Student: An exposed phenylalanine sits on one strand of this target, a YopX protein domain-containing protein from Mesorhizobium.

Target sequence: MGERIIARHKARGDDGTIYDITEIQEFEEHRTVNGEWVRWDGFKRLELDGGGYLNWKGDDAFEIVSTGEIIRKIS

Starting minibinder, 83 residues: SEDEIMNKYRDLRRKLISVLFDAIDDPDPDLFEDRLEEFEDIADEVEELFDETGGKFSNLEDQLKDQIKEYFSILIEIYEENQ

Predicted structure:
Amino acid sequence: MGERIIARHKARGDDGTIYDITEIQEFEEHRTVNGEWVRWDGFKRLELDGGGYLNWKGDDAFEIVSTGEIIRKIS
Amino acid sequence: SEDEIMNKYRDLRRKLISVLFDAIDDPDPDLFEDRLEEFEDIADEVEELFDETGGKFSNLEDQLKDQIKEYFSILIEIYEENQ
């Protein structure tokens, strides 16, 4: 299983905290009976740089999974 | 933990993909019912995990729902093409 960084985001919480967020694409590779390698995309996920996961909440916000806090995308 | 939940979702998705690769590598129509049953059993496990997590990983759950639909359509297409 592999992964690659797609993007980085910044968001601000209600208390003014700035969060750094990394968007990651997971992928797997499989070798067919013909000997060819096929790359198959897995999950796209969001992580806080300090650890933890997020959900997208529309185009301009994220939700911290562990707390349910909504934080607003700055960039 | 959240990492454990993520690993459970990855494991289930990998099981679904394995059913597809098995069907791609051996598209025998006599195996279709067995592969469909296996796929449906795994999809049921995914639904159980959605219930267990209470919708906490909503984006990942939405992705997996879409992937299950896509994978199921691929499985059906394989067996329609080999009838």

What surrounds that ring?

Tutor: The target's F43 lies mid-site, with W40 to one side and Y53 and N55 to the other. Binder helices 1 and 3 and a loop cover them. Nothing here is measured in a lab: structures and effects alike are computed. Each round modifies the baseline, the best design so far. Substitutions are always in the binder, and the residues they touch are the target's.

Student: The first round makes E2M, R13Y, S58K and L64I. E2 touches Y53, V65 and S66, R13 forms a salt bridge with E28, S58 has a backbone hydrogen bond to N55, and L64 meets F43. What happens?

Tutor: Predicted binding stays about level, so the baseline stands. Y13 hydrogen-bonds to E26, K58 only grazes N55, and M2 and I64 keep similar packing. Gains and losses may cancel.

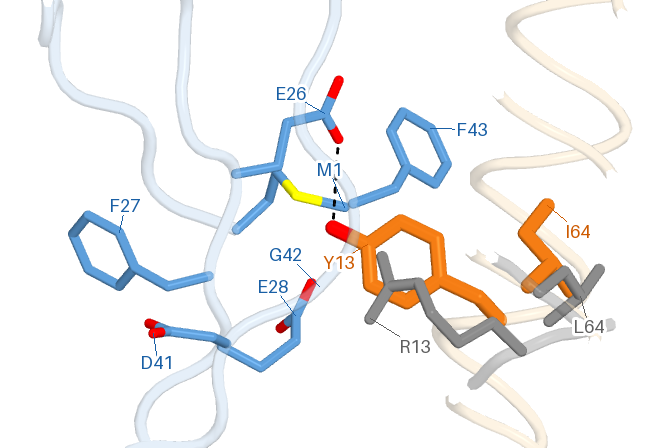
R13Y and L64I near the target's E26, E28 and F43, with old side chains gray, new ones orange and target residues blue. Here and below, any dashes link polar atoms that lie close in one sampled model; the text counts only contacts that most of the models share.

Student: What about Y9L and L64F, both at positions resting on F43?

Tutor: The pair is predicted to strengthen binding and becomes the baseline. Both still touch F43. Leucine and phenylalanine may fit around its ring more snugly, though neither can take sole credit.

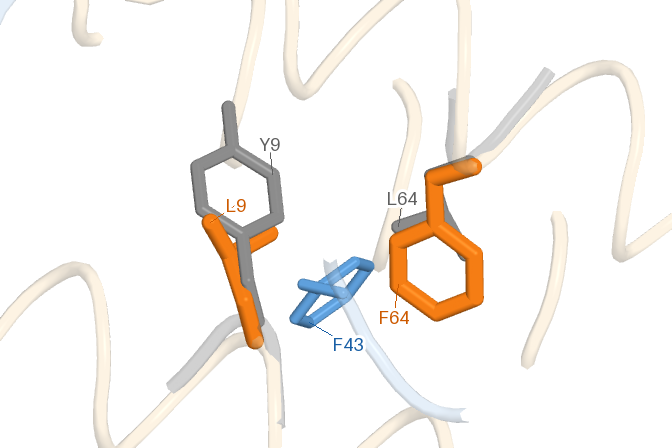
Y9L and L64F beside the target's F43.

Student: Next come R13T, K56M and Q67L. R13 pairs with E28, K56 bonds to N55 through its backbone, and Q67 touches F43 and bonds to G42's backbone.

Tutor: Binding is predicted to strengthen, and all three carry forward. T13 meets M1 and F43, M56 adds V65, and L67 lies against G42 and F43. Nonpolar contact here plausibly outweighs the lost salt bridge and hydrogen bond.

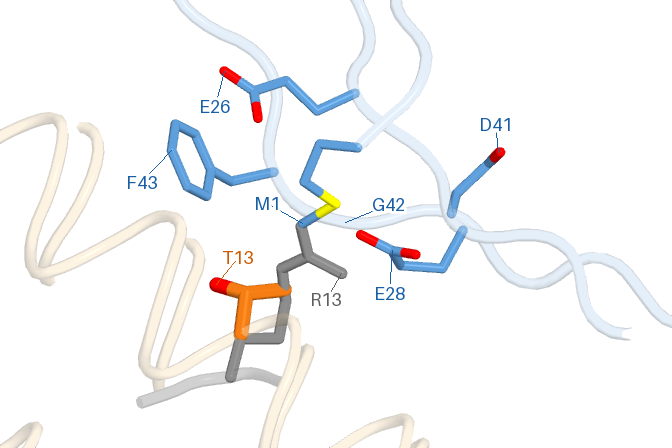
R13T with the target's M1, E28 and F43.

Student: And F21H with I74M? F21 spans E28, E29, H30, V38 and W40, while I74 touches W40.

Tutor: The prediction hardly moves, and neither is kept. H21 contacts H30 and T32 and bonds to R31's backbone, perhaps offsetting lost packing. M74 stays on W40.

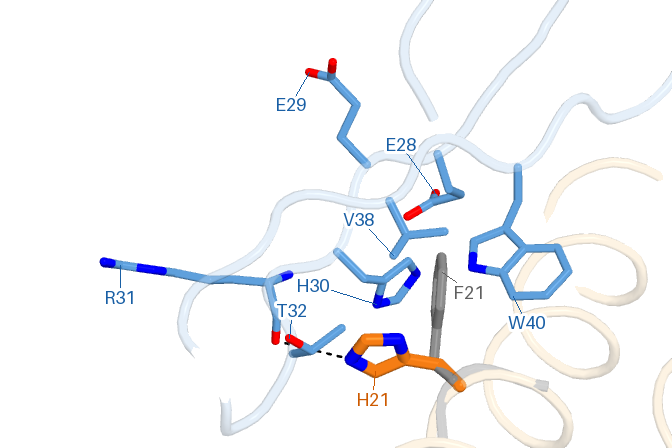
F21H near the target's H30, R31 and W40.

Student: Suppose we make S58F and L67F, where S58 bonds to N55 and L67 covers G42 and F43.

Tutor: That is predicted to weaken binding, so the baseline stays. F58 keeps the bond and reaches the target's K57, and F67 retains both partners. The binder's I24 loses T32 and V38, so the added bulk may shift the fit.

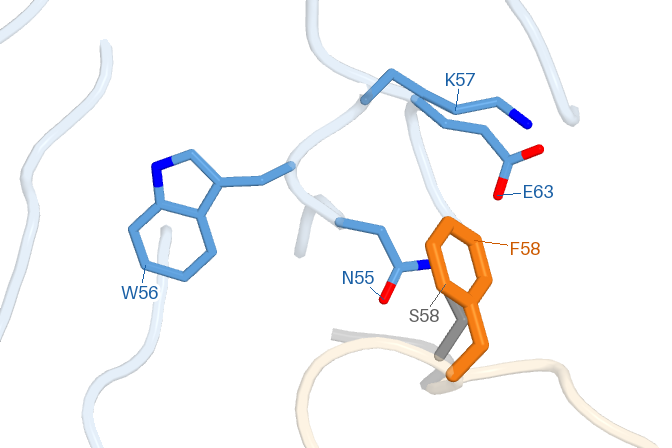
S58F beside the target's N55 and K57.

Student: How do E2Q, L20A, F57M and L67K fare? E2 touches Y53, V65 and S66, L20 touches W40, F57 sits on Y53 and V65, and L67 on G42 and F43.

Tutor: They are predicted to weaken binding sharply and are dropped. Q2 retains only Y53, A20 still meets W40, M57 loses Y53, and K67 turns to D41's backbone. Thinner cover over Y53 and F43 is a likely cost.

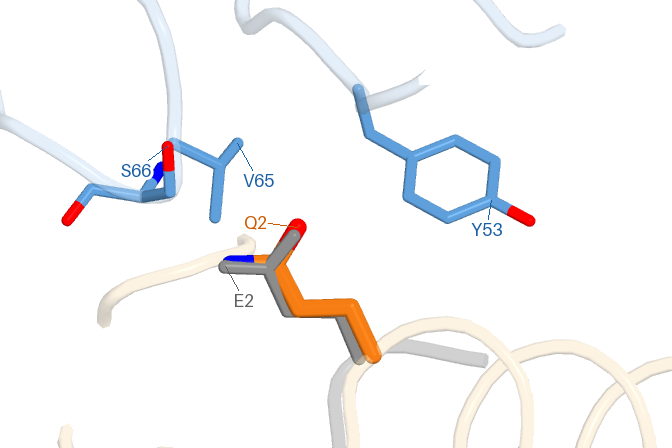
E2Q with the target's Y53, V65 and S66.

Student: Now I17Y, S58R, L60Y and I74Y. I17 touches E28 and W40, S58 bonds to N55, L60 meets F43, and I74 meets W40.

Tutor: Predicted binding weakens greatly, and none is kept. Y17 and Y60 gain packing and bonds to the target's backbone, Y74 stays on W40, and R58 loses the N55 bond. Extra contacts need not mean a better fit, and the tyrosines may crowd the interface.

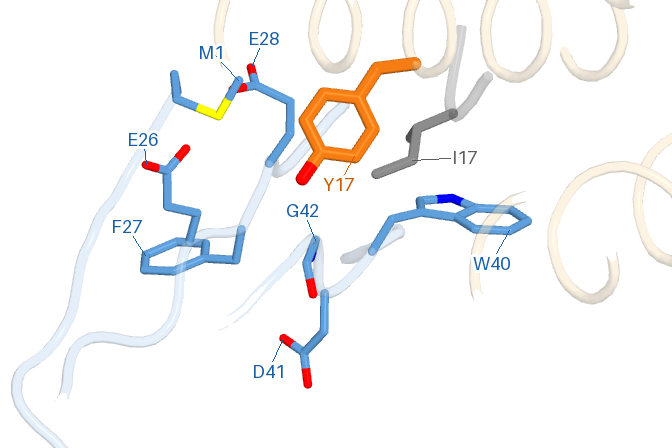
I17Y among the target's M1, F27, E28, W40 and G42.

Student: What of M56P, L60Q, Q63F and F64L? M56 touches N55 and V65, L60 and F64 flank F43, and Q63 bonds to K44's backbone.

Tutor: This set is predicted to weaken binding severely and is discarded. Q60 and L64 both leave F43, and P56 leaves V65. Q60 now bonds to K44's backbone and F63 reaches F43, but that probably cannot replace the original packing.

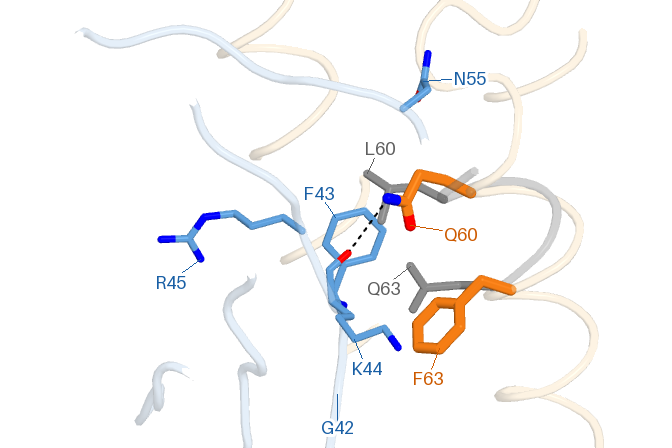
L60Q and Q63F around the target's F43 and K44.

Student: Then R14E, F21L and Q63W. R14 pairs with E28, F21 covers the patch around H30 and W40, and Q63 bonds to K44.

Tutor: Much weaker binding is predicted, so the baseline holds. E14 puts a negative charge beside E28, L21 retains only H30 and W40, and W63 loses the hydrogen bond. Any of these could contribute.

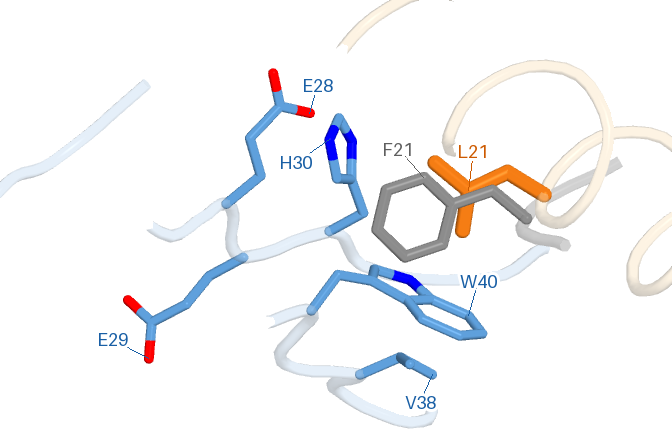
F21L near the target's H30, V38 and W40.

Student: Consider D3E, M56L, Q63A and Y71W. D3 bonds to Y53, M56 touches N55 and V65, and Q63 and Y71 bond to the backbones of K44 and D41.

Tutor: Together they are predicted to weaken binding and are left behind. The binder's E3 and L56 preserve their contacts, but A63 has no lasting partner and W71 just rests on G42. The missing bonds to the target's backbone seem the likelier cause.

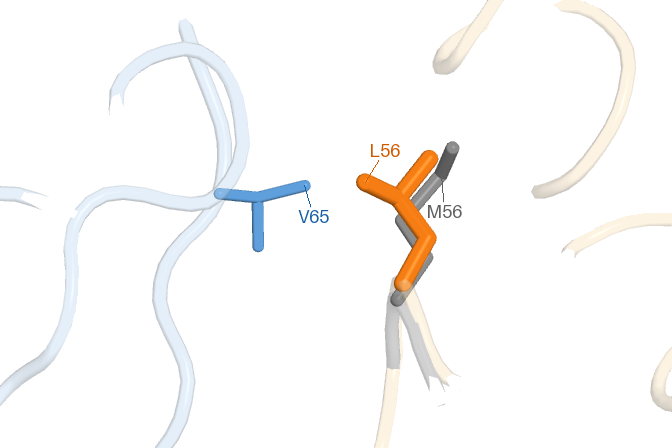
M56L beside the target's V65.

Student: What follows from M6W, I17A, M56L and F57L? M6 touches F43, R45 and Y53, I17 touches E28 and W40, M56 meets N55 and V65, and F57 meets Y53 and V65.

Tutor: A large predicted weakening, so none carries forward. W6 keeps its partners, but A17 loses W40 and L57 loses Y53. Backbone bonds from binder positions 56, 58 and 59 to N55 vanish, suggesting that the loop has slipped.

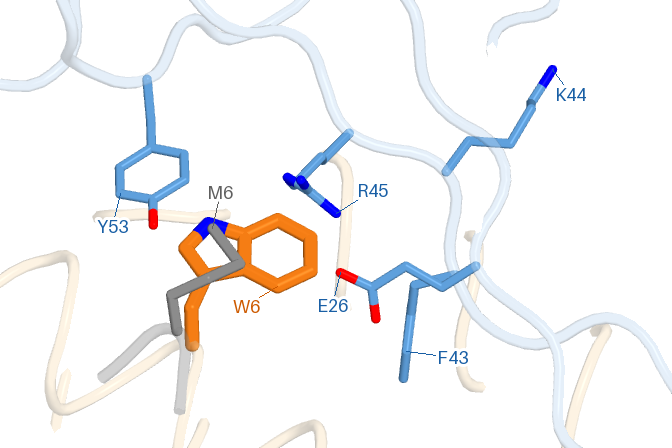
M6W with the target's F43, R45 and Y53.

Student: And L9V, R10V and Y71S? L9 touches F43, R10 touches M1 and pairs with E26, and Y71 bonds to D41.

Tutor: These are predicted to weaken binding markedly and are set aside. V9 still meets F43, but V10 retains only M1 and S71 merely brushes W40. The shorter side chains likely forfeit useful polar contacts.

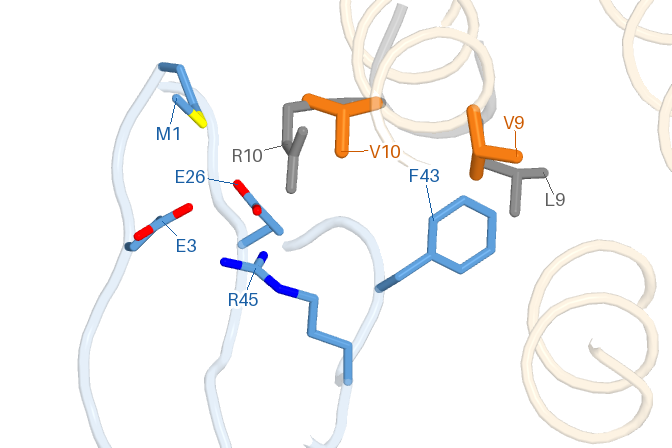
R10V and L9V near the target's M1, E26 and F43.

Student: Take M6L, T13I, D25K and Q63Y. M6 touches F43, R45 and Y53, T13 touches M1 and F43, D25 bonds to H30 and V33's backbone, and Q63 to K44's backbone.

Tutor: Binding is predicted to weaken steeply, leaving the baseline in place. L6 retains only F43, I13 moves to G42, and K25 scarcely reaches H30. Y63 bonds to Q25 and G42 instead of K44. Losses at both ends of helix 1 may be responsible.

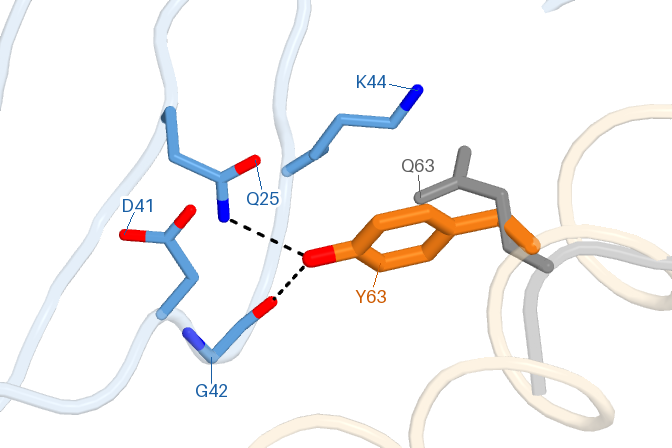
Q63Y near the target's Q25, G42 and K44, with the old binder overlaid on the new pose.

Student: What about R14K and L20I, with R14 paired to E28 and L20 against W40?

Tutor: Predicted binding is essentially unchanged, and the baseline remains. K14 touches M1 and E28 without a salt bridge, and I20 keeps W40. That bridge seems dispensable, though a new one between the binder's R10 and the target's E3 may compensate.

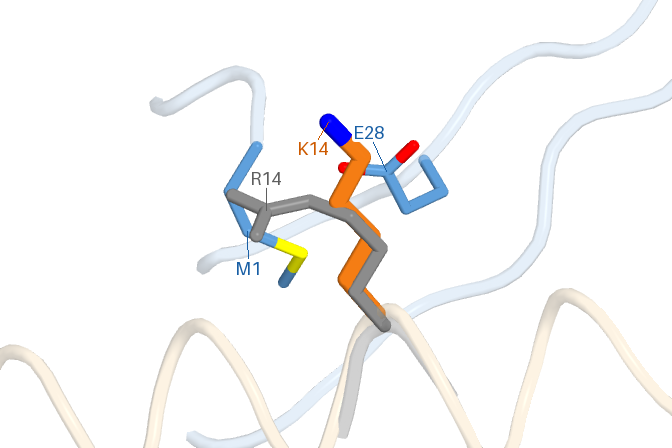
R14K beside the target's M1 and E28.

Student: Now L20I joins D25Y, F57K and L67H. L20 touches W40, D25 bonds to H30 and V33, F57 covers Y53 and V65, and L67 covers G42 and F43.

Tutor: The combination is predicted to weaken binding drastically and is dropped. Y25 packs without hydrogen bonds, the binder's K57 has no stable contact, and H67 bonds to G42 but leaves F43. I20 keeps W40 and was just tolerated, so the others are likelier causes.

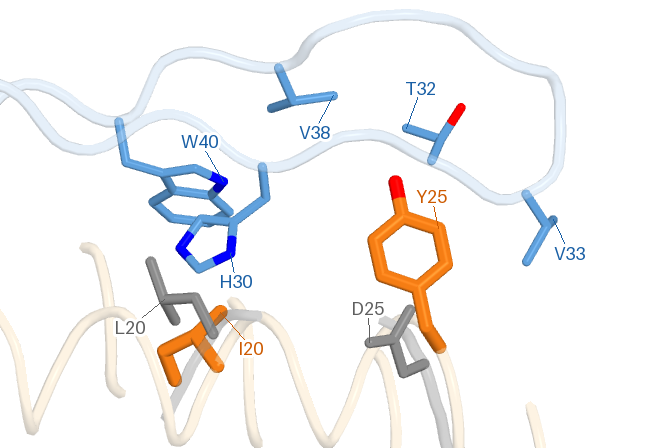
D25Y and L20I near the target's H30, V33 and W40.

Student: How about M6N, L20M, D25S and M56F? M6 touches F43, R45 and Y53, L20 touches W40, D25 holds H30 and V33, and M56 meets N55 and V65.

Tutor: Far weaker binding is predicted, and none stays. N6 retains only Y53, M20 keeps W40, S25 disengages, and F56 loses V65. D25's bonds are a recurring suspect, although it never changes alone.

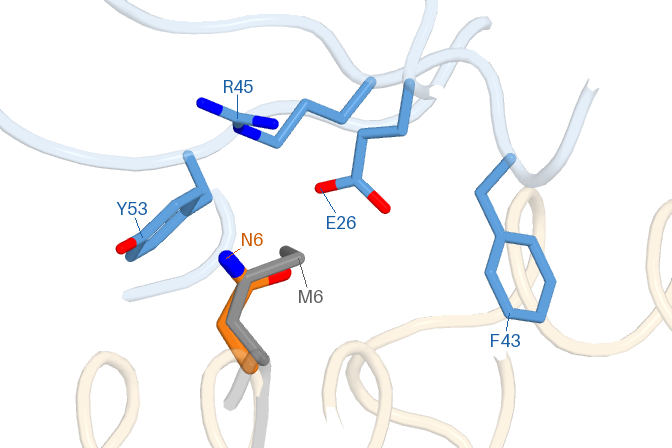
M6N with the target's F43, R45 and Y53.

Student: Next are M6I, R10K, S58D and N59D. M6 touches F43, R45 and Y53, R10 pairs with E26, and S58 and N59 make backbone bonds to N55, with N59 also touching W56.

Tutor: This round is predicted to strengthen binding and becomes the baseline. D58 adds a hydrogen bond to N55 and a salt bridge to the target's K57, despite nearby E63. K10 pairs with the target's E3 and touches F43, I6 retains only Y53, and D59 keeps the old contacts. Better charge matching may explain it, and aspartates also suit the start of a helix.

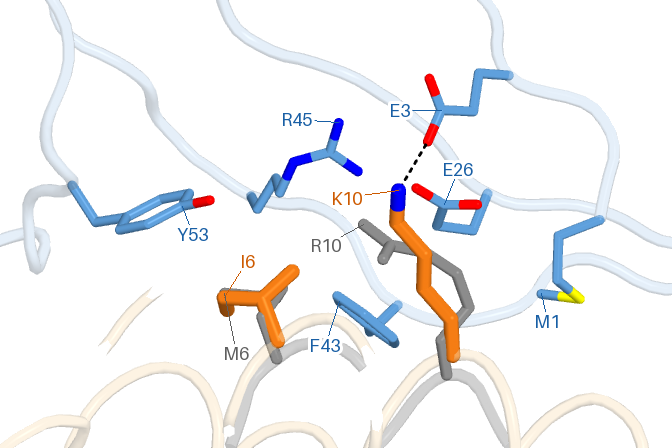
R10K and M6I near the target's E3, E26, F43 and Y53.

Student: What do E2Q and I6V do? Both old residues touch Y53, and E2 also touches V65 and bonds to S66's backbone.

Tutor: They leave predicted binding about the same and are not adopted. Q2 keeps the packing without the hydrogen bond, and V6 stays on Y53. That bond therefore looks optional.

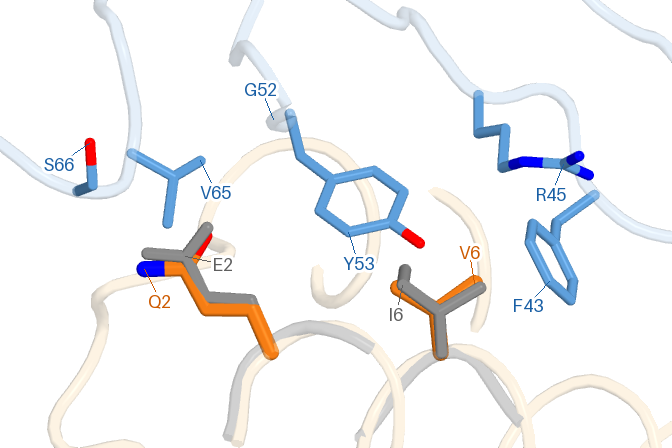
E2Q and I6V beside the target's Y53, V65 and S66.

Student: And M56A with S73D? M56 meets N55 and V65, while S73 has no regular partner.

Tutor: No clear change is predicted, so the baseline stands. A56 loses V65 but keeps its backbone bond to N55, and D73 makes no lasting contact. A long side chain at 56 seems unnecessary.

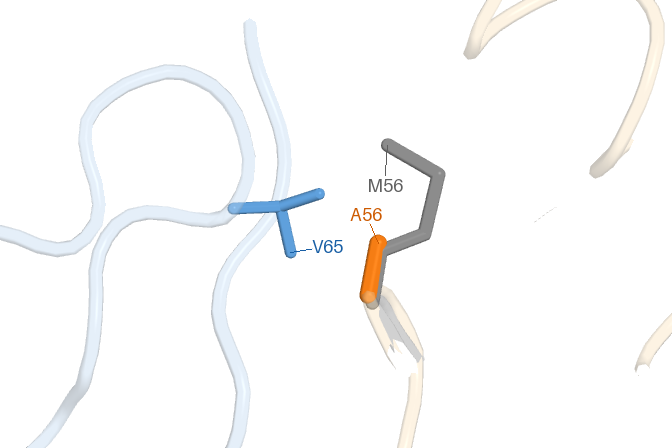
M56A beside the target's V65.

Student: Which design comes out best overall?

Tutor: The one carrying M6I, Y9L, R10K, R13T, K56M, S58D, N59D, L64F and Q67L. It is predicted to bind far more strongly than the start, with a confidently modelled interface.

Final sequence: SEDEIINKLKDLTRKLISVLFDAIDDPDPDLFEDRLEEFEDIADEVEELFDETGGMFDDLEDQFKDLIKEYFSILIEIYEENQ

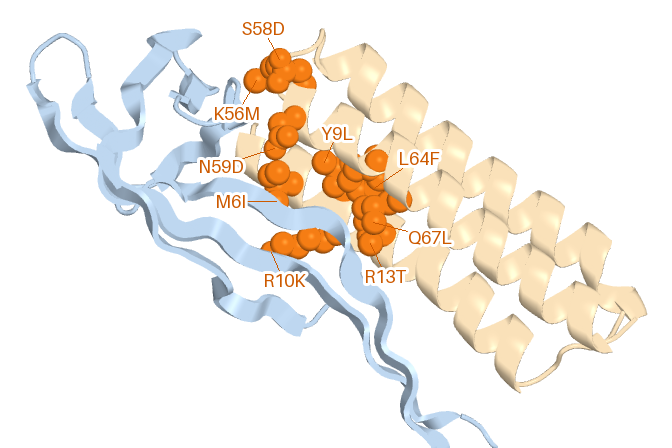
The final complex, with the target pale blue, the binder pale orange and side chains that differ from the start as orange spheres.

Student: So what does this target want from a binder?

Tutor: The predictions favor nonpolar side chains around its F43, supplied by the binder's L9, L60, F64 and L67. They favor F57 and a compact nonpolar residue at 6 against the target's Y53, and I17, L20, F21, I24 and I74 around its W40, with some latitude at 20, 21 and 74.

The favored polar contacts run from the binder's D25 to H30 and V33, from Q63 and Y71 to the K44 and D41 backbones, and from binder backbone at 56, 58 and 59 to N55. Aspartate at 58 suits the target's K57, and a positive residue at 10 suits its E3 and E26.

Designs fare worse in the predictions when they replace the binder's D25, F57 or Q63, put polar or aromatic residues at 60 or 67, or place an acid at 14 beside the target's E28. Since the substitutions come in groups, each single preference remains an inference.